Biochemist: How does a binder grip a surface where acidic side chains, which are costly to take out of water, lie among hydrophobic ones? That is the problem posed by this largely helical site on the ribonuclease R winged-helix domain-containing protein from Halobacteria.

The target sequence is: MTGSDDAILEFLKDTGAGHNYQGIANNFEDRGIEISYKTITRRLPKLEGADLVRILPGKGKYYAITERGKGYLDGEADLRDEPDPSK

The starting nanobody is: QVQLVETGGGLVQPGGSLRLSCAASGFNFNDAYMGWARQVPGKGLEWVSYIGLFGTAYYQSSVKGRFTISRDNAKSTVYLQMNSLKPEDTAVYYCARARGLGGFRPGLDNIDYWGQGTQVTVSS

The two are predicted to dock like this:
């Protein structure tokens, strides 16, 4: 997990909604968070592969936080025995 | 130059409260993970609390429920509200900048810059 991963998960939990790459990037820029579109597009698939986010059904790639992702942010999920999404 | 300047320390009786402030400068505060650590006499250095970019907060078990970390991005300031203080909370408290929230095991190796420290003394 990286600091960018933590920020993405926090944002998705805070909004309670699904977002595409550009939506996340625009919201970060609006808040002065210097995490680029390129970083977001690289990290979200890895977070999805770790089941911390999921792609919503329907058109486009909209990511929402999973219950496992919320557990990570609350300190309830144990990721030490899971693949490291930072790789 | 990164600067973290702590204020708000002092002498307080057991059961009392203090609010620490940390004024930050020299970096983009909005995308910085922030926290507090303390140097306890005879026990060494330990992490106290971390706060994320959207308000996720972690606390060392010994302070959970008594301490509250917060941030004000408009003022580039992080706070630590300390309630129900005990003599074992006596320490030099350091503001810290971190690389992330530290996952399930927040620790000191997550910190990349330290403030100068402010003394908190809890004594009757």
């Amino acid at each position: 997990m990286t600091g960018s991963d933590d920020a993405i998960l926090e944002f998705l939990k805070d909004t309670g909604a699904g977002h595409n790459y550009q939506g996340i990037a625009n919201n970060f820029e609006d808040r002065g968070i210097e995490i680029s579109y390129k970083t977001i597009t690289r990290r979200l698939p890895k977070l999805e592969g770790a089941d911390l986010v999921r792609i919503l059904p329907g058109k486009g790639k909209y990511y929402a936080i999973t219950e496992r992702g919320k557990g990570y942010l609350d300190g309830e999920a144990d990721l030490r025995d899971e693949p490291d999404p930072s790789k | 130059q990164v600067q973290l300047v702590e204020t708000g320390g002092g002498l307080v009786q057991p059961g009392g409260s203090l609010r620490l402030s940390c004024a930050a400068s020299g970096f983009n505060f909005n995308d910085a993970y922030m926290g507090w650590a303390r140097q306890v006499p005879g026990k060494g250095l330990e992490w106290v609390s971390y706060i994320g970019l959207f308000g996720t907060a972690y606390y060392q078990s010994s302070v959970k429920g008594r301490f509250t970390i917060s941030r004000d991005n408009a003022k580039s300031t992080v706070y630590l509200q300390m309630n129900s203080l005990k003599p074992e909370d006596t320490a030099v408290y350091y503001c810290a900048r971190a690389r992330g929230l530290g996952g399930f095991r927040p620790g000191l190796d997550n910190i990349d810059y330290w403030g100068q420290g402010t003394q908190v003394t809890v004594s009757s």

Structural biologist: Every structure and binding outcome here is a computer prediction, and none is measured. Numbering runs sequentially along each chain, without an antibody scheme. We compare each variant with the reference, the best design so far.

Biochemist: What happens with Y58I in CDR2 and R105D in CDR3?

Structural biologist: Computed binding is about unchanged, so the start remains the reference. The binder's Tyr58 rests against the target's Leu73 and hydrogen-bonds to its backbone, whereas Ile58 meets neighbouring Asp74. The binder's Arg105 lies against the like-charged target Arg80, while Asp105 finds no lasting partner. The mutations could be neutral or could cancel out.

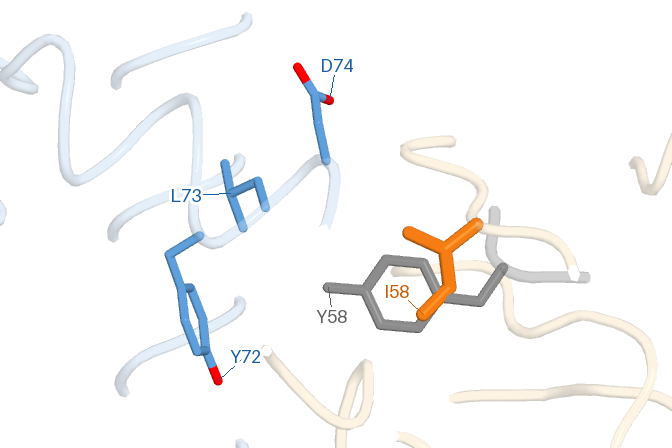
Y58I near target Tyr72, Leu73 and Asp74, with the old side chain gray, the new one orange and target residues blue. Each close-up shows one of several predicted models, with close polar atoms joined by dashes; the description keeps to bonds found in a majority of the models.

Biochemist: And Y33L in CDR1 with T56H in CDR2?

Structural biologist: That is a large predicted loss. The binder's Tyr33 hydrogen-bonds to the target backbone at Gly3 and Ala7, and its Thr56 to the target's Glu10. The variant has no reliable placement, and neither mutation can be blamed separately.

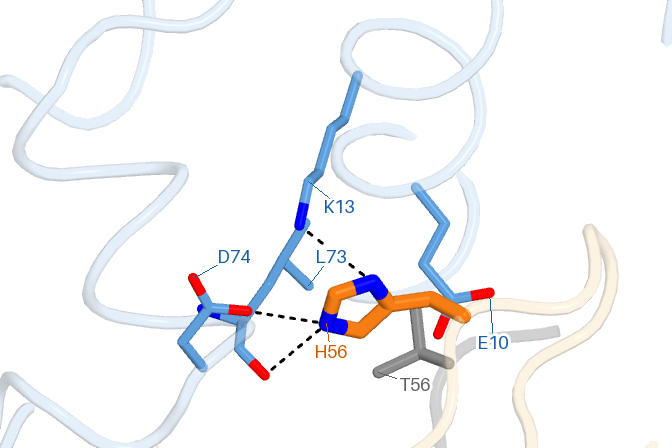
T56H with target Glu10, Lys13, Leu73 and Asp74.

Biochemist: What does L53S do in CDR2?

Structural biologist: Computed binding goes down sharply. The binder's Leu53 nestles against the target's Ala7 and Ile33 while its backbone hydrogen-bonds to Glu10. Serine is probably too small and polar to cover that patch, though its own contacts are uncertain.

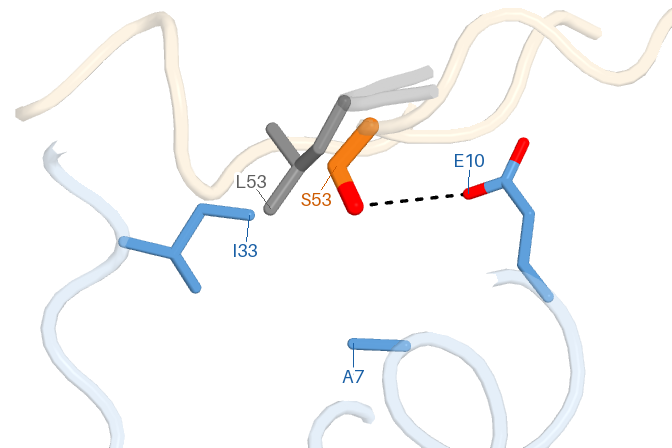
L53S with target Ala7, Glu10 and Ile33.

Biochemist: How about L53P?

Structural biologist: It too is predicted to bind far more weakly, with no dependable arrangement. Proline is nonpolar, but it lacks an amide hydrogen and constrains the loop, which may disrupt the backbone bonding to the target's Glu10.

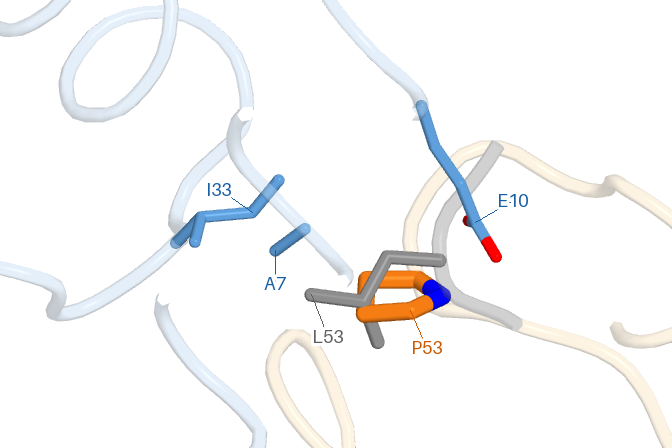
L53P beside target Ala7, Glu10 and Ile33.

Biochemist: What comes of D31K in CDR1?

Structural biologist: It is predicted to diminish binding. The binder's Asp31 touches the target's Ile33 and hydrogen-bonds to the backbone of Glu34, close to that residue's negative charge. Lysine might seem complementary, but the complex is too uncertain to explain why it fares worse.

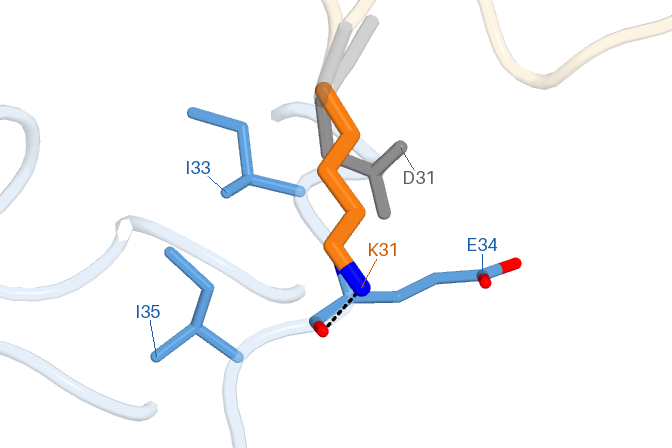
D31K with target Ile33, Glu34 and Ile35.

Biochemist: And F104W in CDR3?

Structural biologist: Computed binding goes up, and this becomes the reference. The binder's Phe104 lies along the target loop at Gly75, Ala77, Asp78 and Leu79. Tryptophan keeps Leu79 and reaches the target's Leu52 and Tyr72, so its larger ring probably buries more hydrophobic surface.

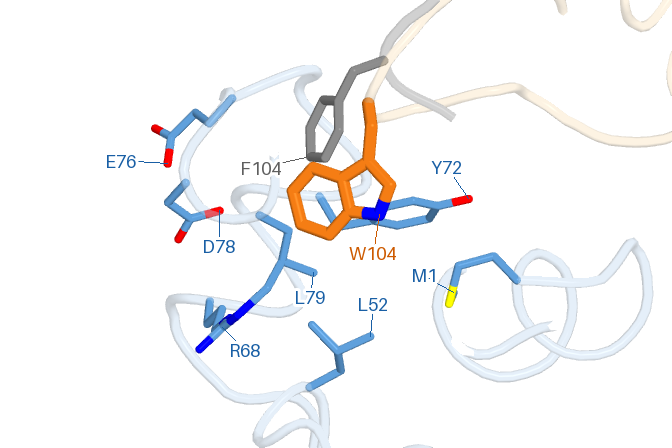
F104W among target residues including Leu52, Tyr72 and Leu79.

Biochemist: What about G100K in the same loop?

Structural biologist: The variant is predicted to bind more weakly. The binder's Gly100 only grazes the target's Gly3 and Asp6, and lysine merely brushes Gly3 and Ile35. The nanobody shifts, and its Leu101 loses a backbone hydrogen bond to the target's Asp6. The long side chain seems to disturb the fit without gaining a salt bridge.

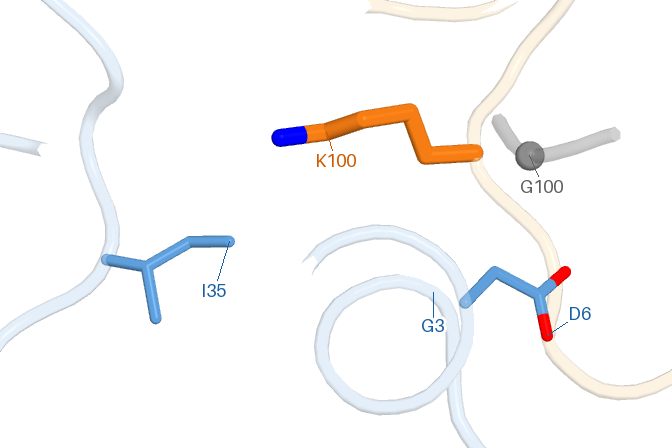
G100K with target Gly3, Asp6 and Ile35.

Biochemist: Back in CDR2, how does L53W fare?

Structural biologist: It brings a large predicted loss. Leucine sits against the target's Ile33, while the tryptophan variant cannot be placed with confidence. Hydrophobicity alone is apparently insufficient, and the ring may be too bulky.

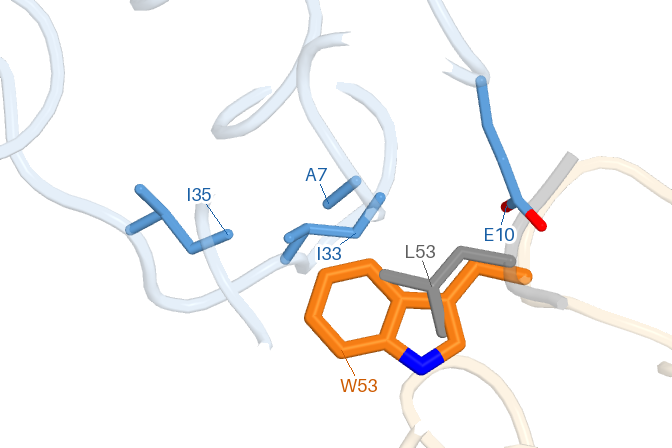
L53W with target Ala7, Glu10, Ile33 and Ile35.

Biochemist: Suppose CDR3 takes R99T and W104F together?

Structural biologist: Computed binding goes down. Binder residue 99 only skims the target's Gly3 either way. Phe104 retains the target's Tyr72 and Leu79 and meets nearby residues, but loses Leu52. That fits the earlier preference for tryptophan over phenylalanine, although R99T may contribute.

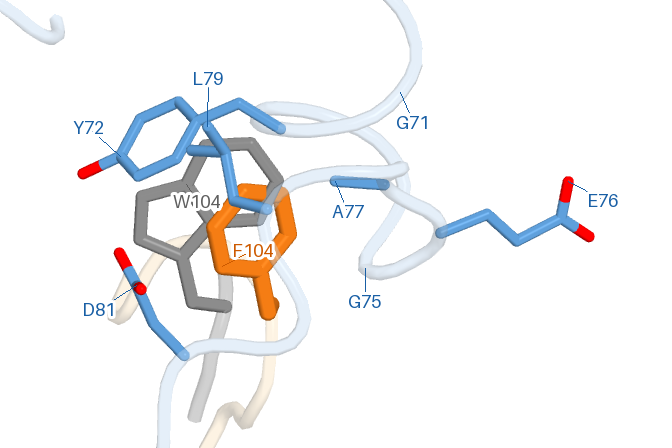
W104F with target residues including Gly71, Tyr72, Gly75, Ala77 and Leu79.

Biochemist: What is the effect of Y33R?

Structural biologist: It is predicted to diminish binding. The binder's Arg33 keeps the hydrogen bond to the target's Gly3 and forms a salt bridge with Asp6, but loses the bond to Ala7. The nanobody also moves, and its Gly55 lets go of the target's Glu10. The new charge pair apparently fails to repay that rearrangement.

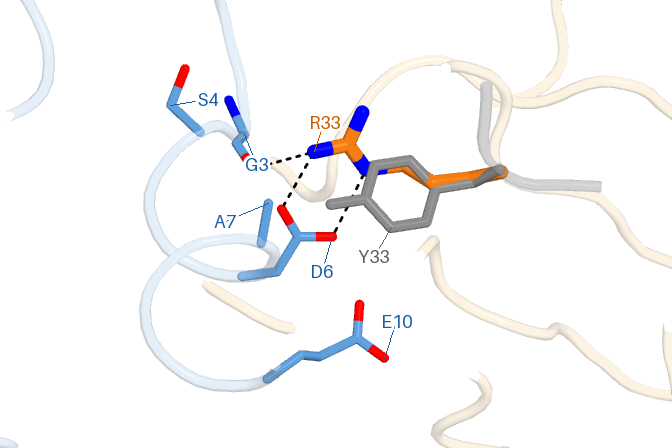
Y33R with target Gly3, Ser4, Asp6, Ala7 and Glu10.

Biochemist: And F54Q in CDR2?

Structural biologist: Computed binding goes down steeply. The binder's Phe54 is surrounded by the target's Glu10, Phe11, Asp14, Phe28, Arg31 and Ile33. Its ring suits both the hydrophobic residues and the carbon stems of the charged ones. Polar glutamine presumably cannot substitute, and it yields no trustworthy bound structure.

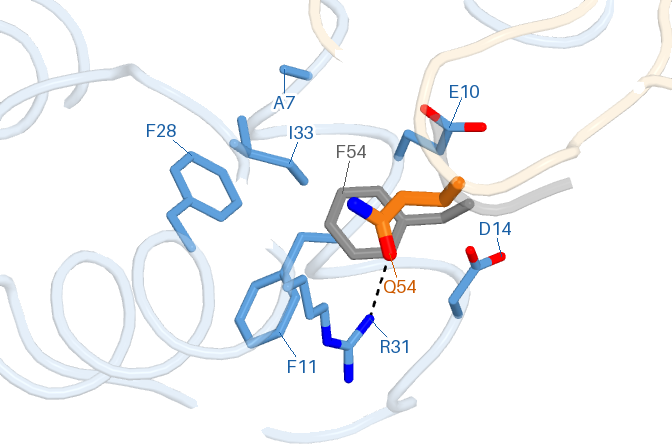
F54Q among target residues including Phe11, Phe28, Arg31 and Ile33.

Biochemist: What do D31S and Y33F do together in CDR1?

Structural biologist: They are predicted to boost binding greatly, and both join Trp104 in the reference. The binder's Ser31 keeps the hydrogen bond to the target's Glu34 backbone without bringing a negative charge. Its Phe33 gives up tyrosine's hydrogen bonds but lies against the target's Gly3, Asp6 and Ala7. Less repulsion, a better-seated ring or both could be responsible, since neither mutation appears alone.

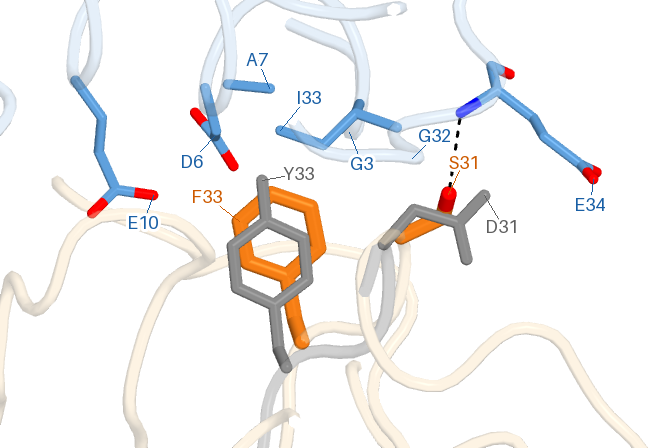
Y33F and D31S with target residues including Gly3, Asp6, Ala7 and Glu34.

Biochemist: How does L53Q do on that background?

Structural biologist: It is predicted to bind far more weakly. No convincing complex emerges, but glutamine would put a polar amide where leucine meets the target's Ile33. Together with serine, proline and tryptophan, it suggests that size, hydrophobicity and an ordinary backbone all matter here.

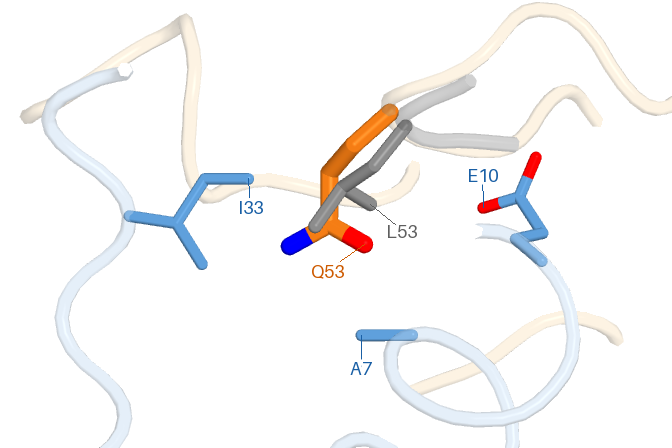
L53Q near target Ala7, Glu10 and Ile33.

Biochemist: And Y58L?

Structural biologist: That gives a predicted gain and is carried into the reference. The binder's Tyr58 hydrogen-bonds to the target backbone at Tyr72 and Leu73, whereas leucine leans on Asp74. Elsewhere, the binder's Phe54 regains contact with the target's Asp14, while its Leu101 loses some packing. Isoleucine also reaches Asp74, without a gain when paired with R105D, so the contacts don't fully explain this.

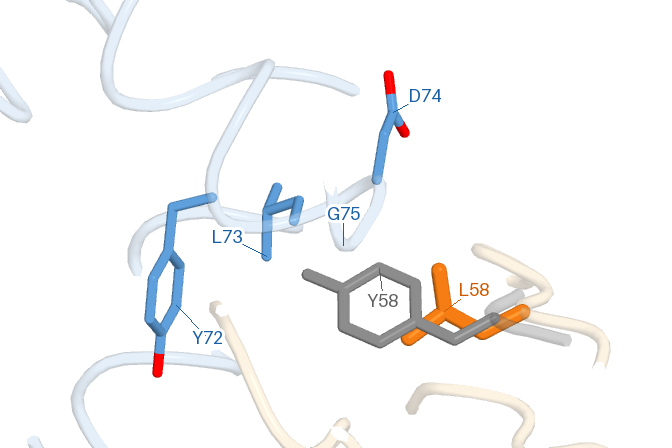
Y58L with target Tyr72, Leu73, Asp74 and Gly75.

Biochemist: What about G100E with W104Y?

Structural biologist: The pair is predicted to diminish binding severely. The binder's Glu100 has no stable partner, where glycine lies near the target's acidic Asp6. Tyr104 leaves tryptophan's patch around the target's Leu52, Tyr72 and Leu79 for Asp6 and Leu73. The binder's Leu101 also switches its backbone hydrogen bond from the target's Asp6 to Gly3, suggesting a rearranged CDR3.

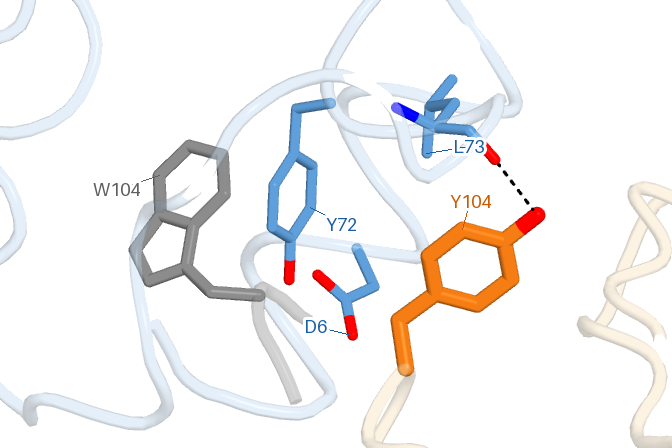
W104Y with target Asp6, Tyr72 and Leu73, the old binder laid onto the new pose.

Biochemist: And W104Y alone?

Structural biologist: Computed binding holds about level, so the reference keeps Trp104. Tryptophan touches the target's Leu52, Arg68, Gly71, Tyr72, Asp78 and Leu79, while tyrosine meets Tyr72 and Arg80, so breadth of contact doesn't explain the tie. The result points to G100E, alone or in combination, as the source of the preceding loss, perhaps through charge repulsion or lost loop flexibility.

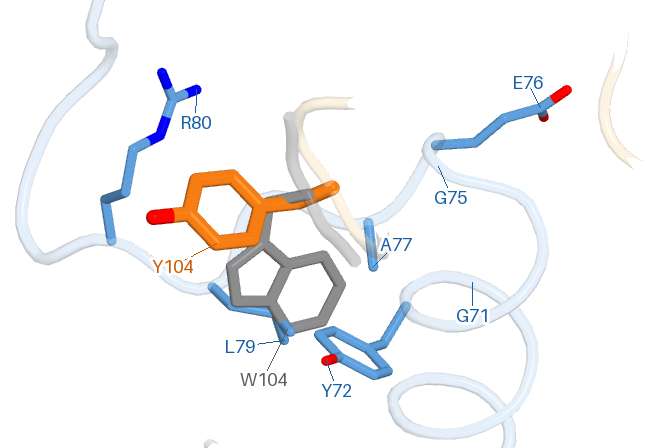
W104Y with target residues including Tyr72, Leu79 and Arg80.

Biochemist: Which design is best overall?

Structural biologist: The one carrying D31S, Y33F, Y58L and F104W. It is predicted to bind far more tightly than the start, with a confidently modelled interface.

Its sequence is: QVQLVETGGGLVQPGGSLRLSCAASGFNFNSAFMGWARQVPGKGLEWVSYIGLFGTALYQSSVKGRFTISRDNAKSTVYLQMNSLKPEDTAVYYCARARGLGGWRPGLDNIDYWGQGTQVTVSS

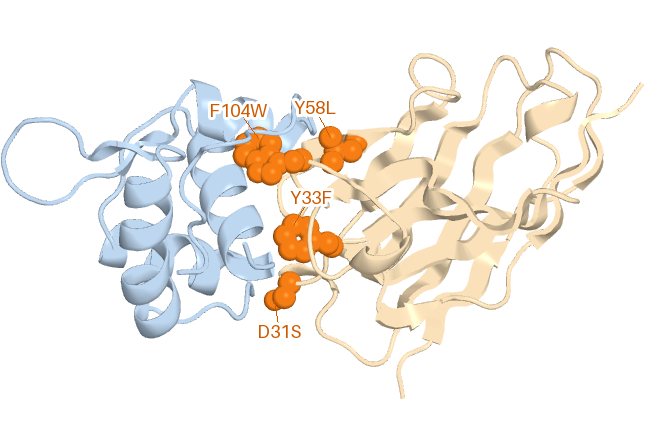
The final complex, with the target pale blue, the binder pale orange and side chains that differ from the start as orange spheres.

Biochemist: So what does this target want from a binder?

Structural biologist: The predictions favor meeting its acidic residues with backbone groups and neutral polar side chains, and covering the hydrophobic patches beside them. In CDR2, binder residues 53 to 56 hydrogen-bond to the target's Glu10, with a medium-sized aliphatic Leu53 and an aromatic Phe54 alongside. In CDR1, Asn28, Asn30 and Ser31 bond to the target stretch from Arg31 to Glu34.

On the binder, they also favor small, neutral Ser31 paired with aromatic Phe33, leucine at 58, and tryptophan at 104, where tyrosine does about as well. They argue against replacing Leu53, making position 54 polar or swapping Gly100 for a charged residue. Positive charge is no shortcut on this acidic surface: lysine at 31 or 100 and arginine at 33 each bring a predicted loss.